# Side-chain swaps in a minibinder against a YlbF family regulator

The target was the YlbF family regulator from Streptococcus halichoeri.

Target sequence: MSDYELALAHLITRLKQHPSILAYHAAKQELYQLPALSKKAYEMKVKQQDGIIFTHIAKDLAAEQSLQRAQSLARELDQHPLVEAYRAKMQDASDLLHHITQMIEEELNKEF

Starting binder sequence: MSPEERAFEVILPIIMAVIYEGEPPSGGPPLTVEEILELYREDLDDRPVERIARRLERFLEENS

Folding the sequences together gives this model.
Amino acid sequence: MSDYELALAHLITRLKQHPSILAYHAAKQELYQLPALSKKAYEMKVKQQDGIIFTHIAKDLAAEQSLQRAQSLARELDQHPLVEAYRAKMQDASDLLHHITQMIEEELNKEF
Amino acid sequence: MSPEERAFEVILPIIMAVIYEGEPPSGGPPLTVEEILELYREDLDDRPVERIARRLERFLEENS
Repeated sequence: MSDYELALAHLITRLKQHPSILAYHAAKQELYQLPALSKKAYEMKVKQQDGIIFTHIAKDLAAEQSLQRAQSLARELDQHPLVEAYRAKMQDASDLLHHITQMIEEELNKEF
Repeated sequence: MSPEERAFEVILPIIMAVIYEGEPPSGGPPLTVEEILELYREDLDDRPVERIARRLERFLEENS
């Protein structure tokens, strides 16, 4: 294994073990183990797409019913505690990524 | 583009692939680390990749 491959492997391992990343992956895994939530999310996306299609073909009542159902499902998903936890941990992981990006950009731009 | 800037263009997608496990929030295509490395293999200068990866590892240790 070359020096850069070893350095990448160490970075990947350290990243996977970072508390923010561990928490995000755990929240994601817990959420994905609930088939009822996955089915609800799938139905929501189907109803959103149906609403777009019905609007395009001027089926206004069907479009309204489809979009109202999608909105109701979205509200139920947004209120679920595991969805809330997942989104919070995803935001924490995104914050880490932003810090990583800032650090690298500062190093590449070197103050002179 | 400097060799360091090019190394970052490879390292950042690798970091995102690890963090998001192939499900990026933007909905982009899911790529594995191996697929990313294959896309950029002939463009990489190994030394900047190693330097940036080691710097990031230290950053993560200090901020864990």

Every structure here, and every verdict on whether a swap helped, hurt or preserved binding, was computed rather than measured.

## 1. I14V, Y20I, R41D

We begin with I14V, Y20I and R41D, and predicted affinity decreased sharply. In the starting binder, Ile14 lay against target Ile12, while Tyr20 rested on target Tyr24 and Leu97 and hydrogen-bonded to Ser94. Binder Arg41 had no lasting partner. The variant could not be placed reliably, so lost packing and the missing hydroxyl were only plausible causes.

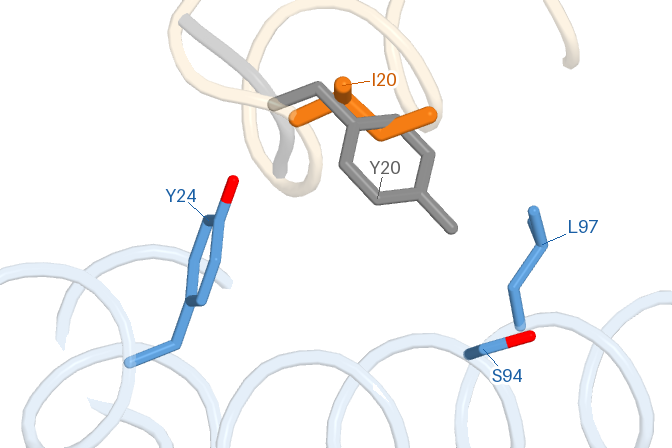
Y20I, with the old side chain in gray, the new one in orange, and target Tyr24, Ser94 and Leu97 in blue. Each close-up shows one of several predicted models, with close polar atoms joined by dashes; only those that persist from model to model count as bonds in the text.

## 2. L12R, R41K, E57V

Next came L12R, R41K and E57V, and predicted affinity increased. Binder Val57 kept the glutamate's contacts with target His10 and Arg14 and added Leu11, a natural partner for a nonpolar side chain. Binder Arg12 only grazed the target, and Lys41 made no lasting contact. Valine was thus the likeliest contributor, though it was not tested alone. All three swaps entered the running best.

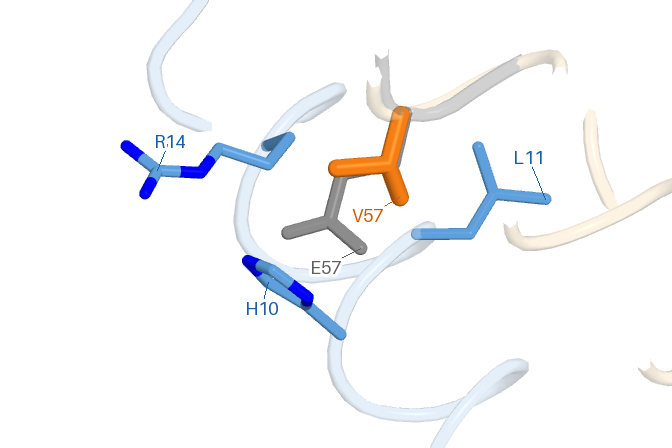
E57V beside target His10, Leu11 and Arg14.

## 3. F8E, V57E, E61R

The combination of F8E, V57E and E61R scored below the running best. Binder Glu8 lost the phenylalanine's contact with target Thr101 and put a charge against Ile104 and Leu108. Now consider target Arg14: it gained a salt bridge from binder Glu57, but lost the one from Glu61 and faced another arginine instead. The new bridge apparently did not cover those costs.

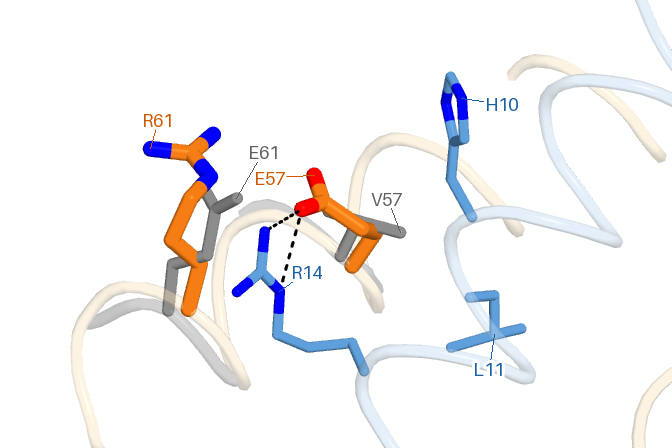
V57E and E61R with target His10, Leu11 and Arg14.

## 4. V33A, D46P, R55L

With V33A, D46P and R55L, predicted affinity stayed about level. Binder Ala33 scarcely reached target Ile12, where valine had packed, and binder Pro46 sat on target Tyr4 as aspartate had. Binder Leu55 gave up target Met103 and the salt bridge to Glu107, but met Ile104. Gains and losses may have cancelled, and nothing was carried forward.

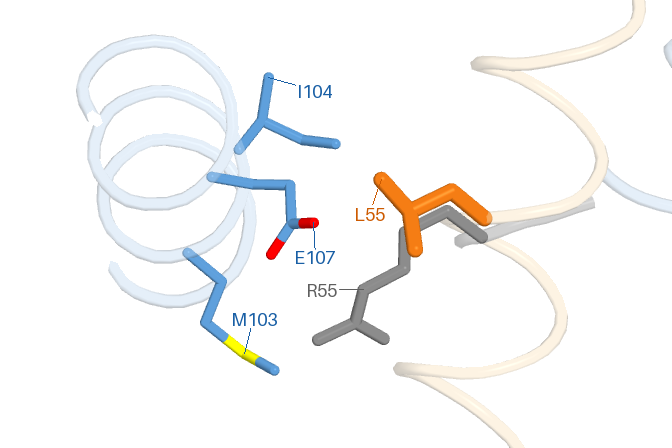
R55L near target Met103, Ile104 and Glu107.

## 5. F8K, E23Q

Together, F8K and E23Q were predicted to destabilize the complex. Binder Lys8 left target Thr101 and formed a salt bridge with Glu105. Meanwhile, neutral Gln23 in the binder's loop lost the glutamate's salt bridge to target Lys28 and its hydrogen bond to Tyr32. The new charge pair seemed a poor exchange for an aromatic ring and that loop attachment.

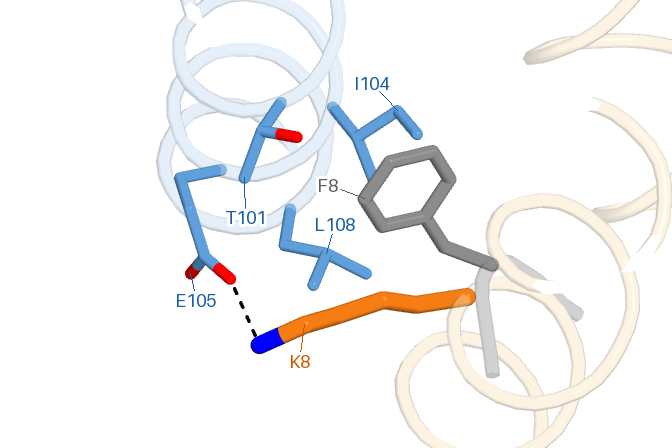
F8K among target Thr101, Ile104, Glu105 and Leu108.

## 6. R12S, E21D, E50L

This step made R12S, E21D and E50L, and predicted affinity decreased. You might have expected Leu50 to help the binder, since it removed a negative charge beside target Asp3 and kept the packing. But binder Asp21, one carbon shorter than glutamate, no longer bridged to target Lys28, and binder Ser12 lost the arginine's faint contacts. The broken bridge was a reasonable suspect.

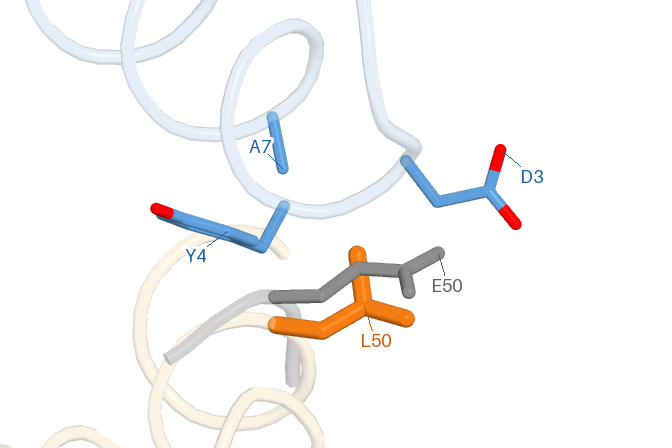
E50L alongside target Asp3, Tyr4 and Ala7.

## 7. I15E, E21M, V57Y

A variant carrying I15E, E21M and V57Y scored far below the running best. No dependable binding arrangement emerged, so we can reason only from the old contacts. The binder gained a charge where Ile15 had met target Leu15, lost the acid paired with target Lys28, and acquired a bulky ring where valine had fitted against target His10, Leu11 and Arg14. Any of these could have hurt.

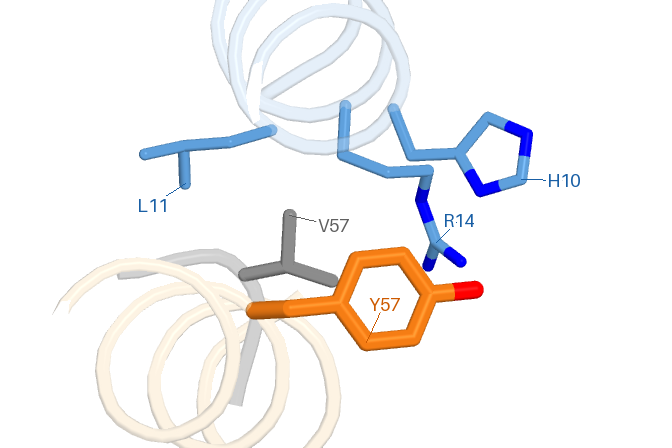
V57Y with target His10, Leu11 and Arg14.

## 8. V33E, L56F, E61L

The swaps V33E, L56F and E61L were predicted to destabilize the complex severely, leaving the binder's position uncertain. Its Leu56 had nestled among target Leu11, Ile100 and Ile104, where phenylalanine may have been too large. Binder Glu33 brought charge to a site that had faced target Ile12, and binder Leu61 could not preserve the salt bridge to target Arg14.

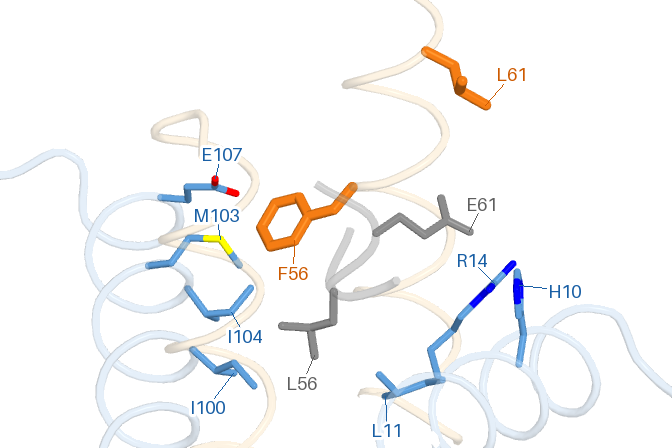
L56F and E61L laid onto the earlier design's pose, with target residues including Leu11, Arg14, Ile100 and Ile104.

## 9. E5Y, E21I

After E5Y and E21I, predicted affinity decreased steeply. Binder position 5 merely brushed target Leu108 with either side chain. The clearer change was at binder position 21: isoleucine made a backbone hydrogen bond to target Lys28, but lost the salt bridge to it and the packing on His25. That again suggested a need for a long, acidic side chain here.

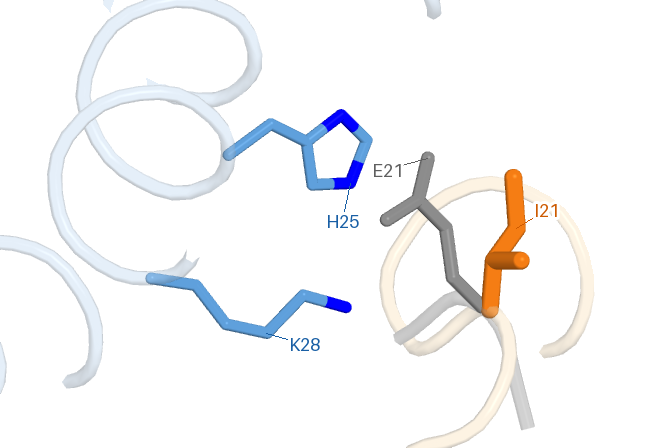
E21I next to target His25 and Lys28.

## 10. E4R, E23K, L60V

Then came E4R, E23K and L60V, which scored far below the running best. Binder Arg4 did gain a salt bridge to target Glu111. However, reversing the charge at binder position 23 removed its contacts with target Lys28 and Tyr32, as one would expect when lysine faces lysine. The binder's shorter Val60 also fell out of reach of target Leu96, perhaps adding to the loss.

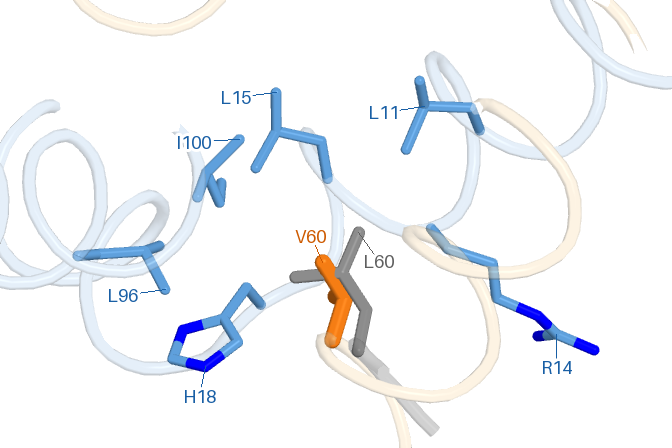
L60V amid target Leu11, Arg14, Leu15, His18, Leu96 and Ile100.

## 11. E5D, E23H, A53G

E5D, E23H and A53G brought a large decrease in predicted affinity. The binder's position 5 remained marginal, while its His23 lost the salt bridge to target Lys28 and the hydrogen bond to Tyr32. Binder Ala53 had tucked against target Ala7, Leu8 and Leu11, whereas glycine only skimmed Leu11. Being flexible, glycine may also have loosened the binder's third helix.

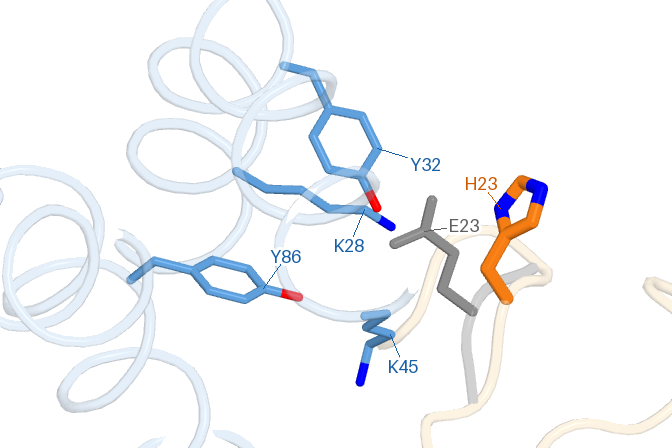
E23H with target Lys28, Tyr32, Lys45 and Tyr86.

## 12. Y20M, E21D, L56K

Combining Y20M, E21D and L56K was predicted to destabilize the complex greatly. There was no trustworthy model of the new contacts, but chemistry offered possible reasons. Binder Met20 lacked the ring and hydroxyl suited to target Tyr24 and Ser94. Binder Asp21 had already fallen short of target Lys28 in step 6, and Lys56 placed a charge at a binder site that had faced nonpolar side chains.

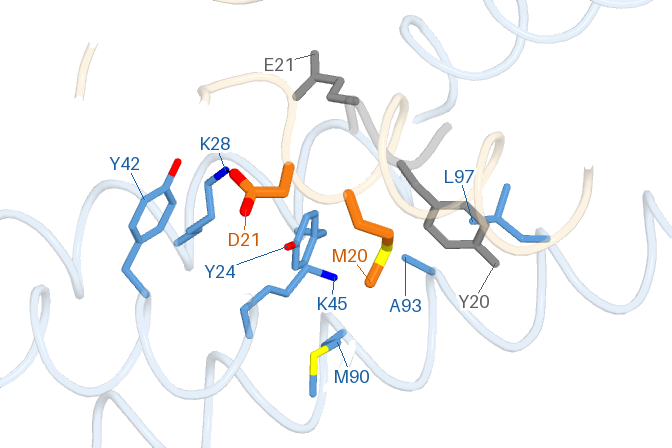
Y20M and E21D with target residues including Tyr24, Lys28, Ala93 and Leu97.

## 13. R12L, I14A, E21M

For R12L, I14A and E21M, predicted affinity decreased heavily, and the binder found no convincing placement. Its Arg12 had been peripheral, so suspicion fell on the other swaps. Binder Ala14 offered much less surface to target Ile12 than isoleucine had, and binder Met21 had length but no charge to pair with target Lys28.

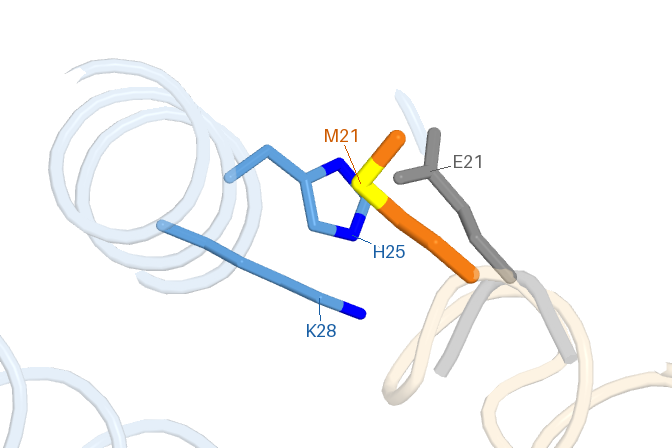
E21M beside target His25 and Lys28.

## 14. D46P, L56V

The pair D46P and L56V was predicted to stabilize the complex. Notice that the partners stayed the same: target Tyr4 for binder Pro46, and target Leu11, Ile100 and Ile104 for binder Val56. Elsewhere, binder Ile14 gained target Leu8 while some third-helix contacts disappeared, so contacts alone did not explain the gain. Valine may have let the helices settle differently, but neither swap was isolated. Both joined the running best.

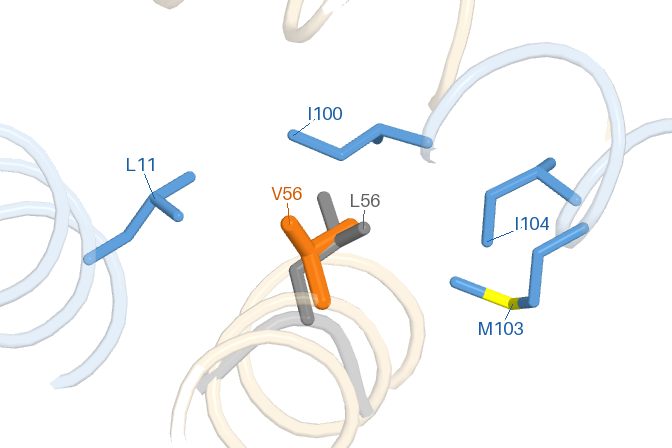
L56V among target Leu11, Ile100, Met103 and Ile104.

## 15. F8Y, R54M

With F8Y and R54M, the design scored about even with the new running best. Binder Tyr8 kept target Thr101 and Ile104, reached Ile100 and hydrogen-bonded to Thr101. Binder Met54 settled onto target Ala7, which arginine had hardly reached, while binder Tyr20 lost target Leu97. Another aromatic ring seemed acceptable at binder position 8, but neither swap was kept.

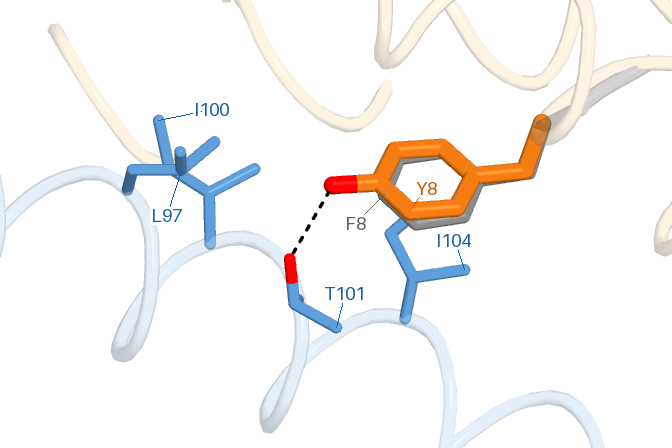
F8Y near target Leu97, Ile100, Thr101 and Ile104.

## 16. F8E, I14V, R55I

When F8E, I14V and R55I came together, predicted affinity decreased. Binder Glu8 lost target Thr101 and sat near the similarly charged Glu105. Binder Val14 held on to target Ile12 but not Leu8, and binder Ile55 still touched target Met103 and Glu107 without the salt bridge. Each swap gave something up, so the cost may have been shared.

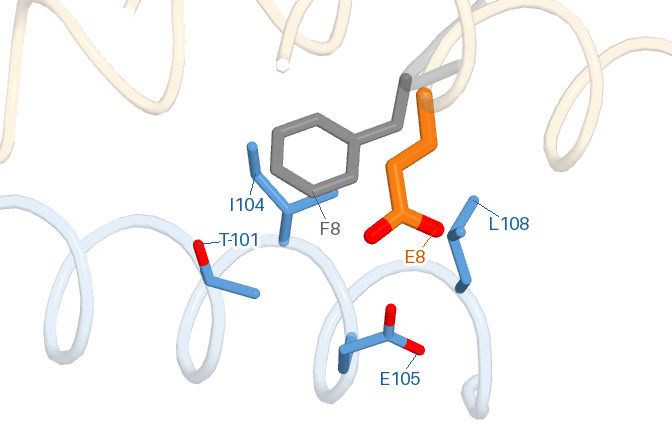
F8E with target Thr101, Ile104, Glu105 and Leu108.

## 17. F8E, D45F, E61R

The design with F8E, D45F and E61R scored far below the running best and had no well-defined bound position. The binder lost the ring that had covered target Thr101 and Ile104, and the acid that had paired with target Arg14. Its Asp45 had made no lasting target contact, so contacts could not explain why this fall was steeper than in step 3.

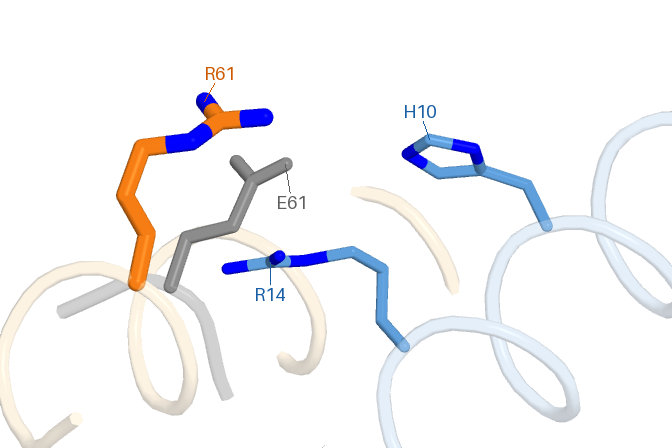
E61R beside target His10 and Arg14.

## What this target wanted from a binder

The overall best came from step 14. It carried L12R, R41K, D46P, L56V and E57V, and its predicted affinity was far above that of the start, with a confidently modelled interface.

Final binder sequence: MSPEERAFEVIRPIIMAVIYEGEPPSGGPPLTVEEILELYKEDLDPRPVERIARRVVRFLEENS

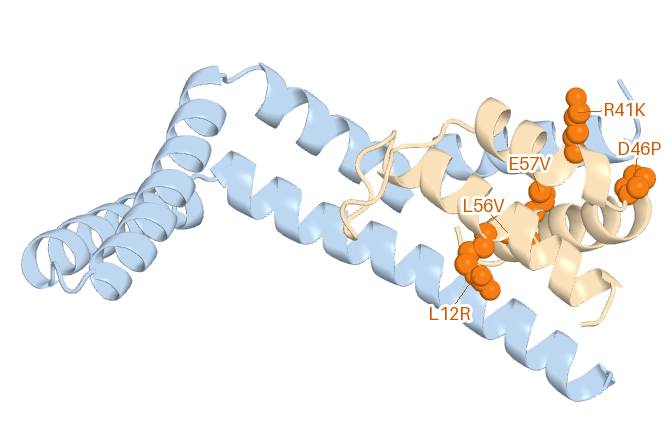
The whole final complex, with the target in pale blue, the binder in pale orange, and side chains that differ from the start as orange spheres.

What should you take away? The swaps came in groups, so each lesson about a single position is an inference. On the binder's first helix, the predictions favored an aromatic ring at position 8, against target Thr101 and Ile104. They also favored keeping the binder's Ile14 and Ile15 against target Leu8, Ile12 and Leu15, and its Tyr20 against target Tyr24 and Ser94. Binder Met16, Val18 and Ile19 extended this nonpolar face but were never varied.

On the binder's third helix, the predictions favored compact valines at positions 56 and 57, both meeting target Leu11, with the binder's Ala53 and Leu60 retained and proline accommodated at 46. Charge was favored where it had a specific partner: binder glutamates at 21 and 23 for target Lys28, and at 61 for target Arg14.

The predictions disfavored designs that put charge at binder positions 8, 15, 33 or 56, placed large rings at 56 or 57, or trimmed Ile14, Ala53 or Leu60. Every design that shortened, neutralized or reversed the binder's Glu21, Glu23 or Glu61 lost predicted affinity. In short, they favored a snug nonpolar face, bordered by glutamates able to reach the target's positive side chains.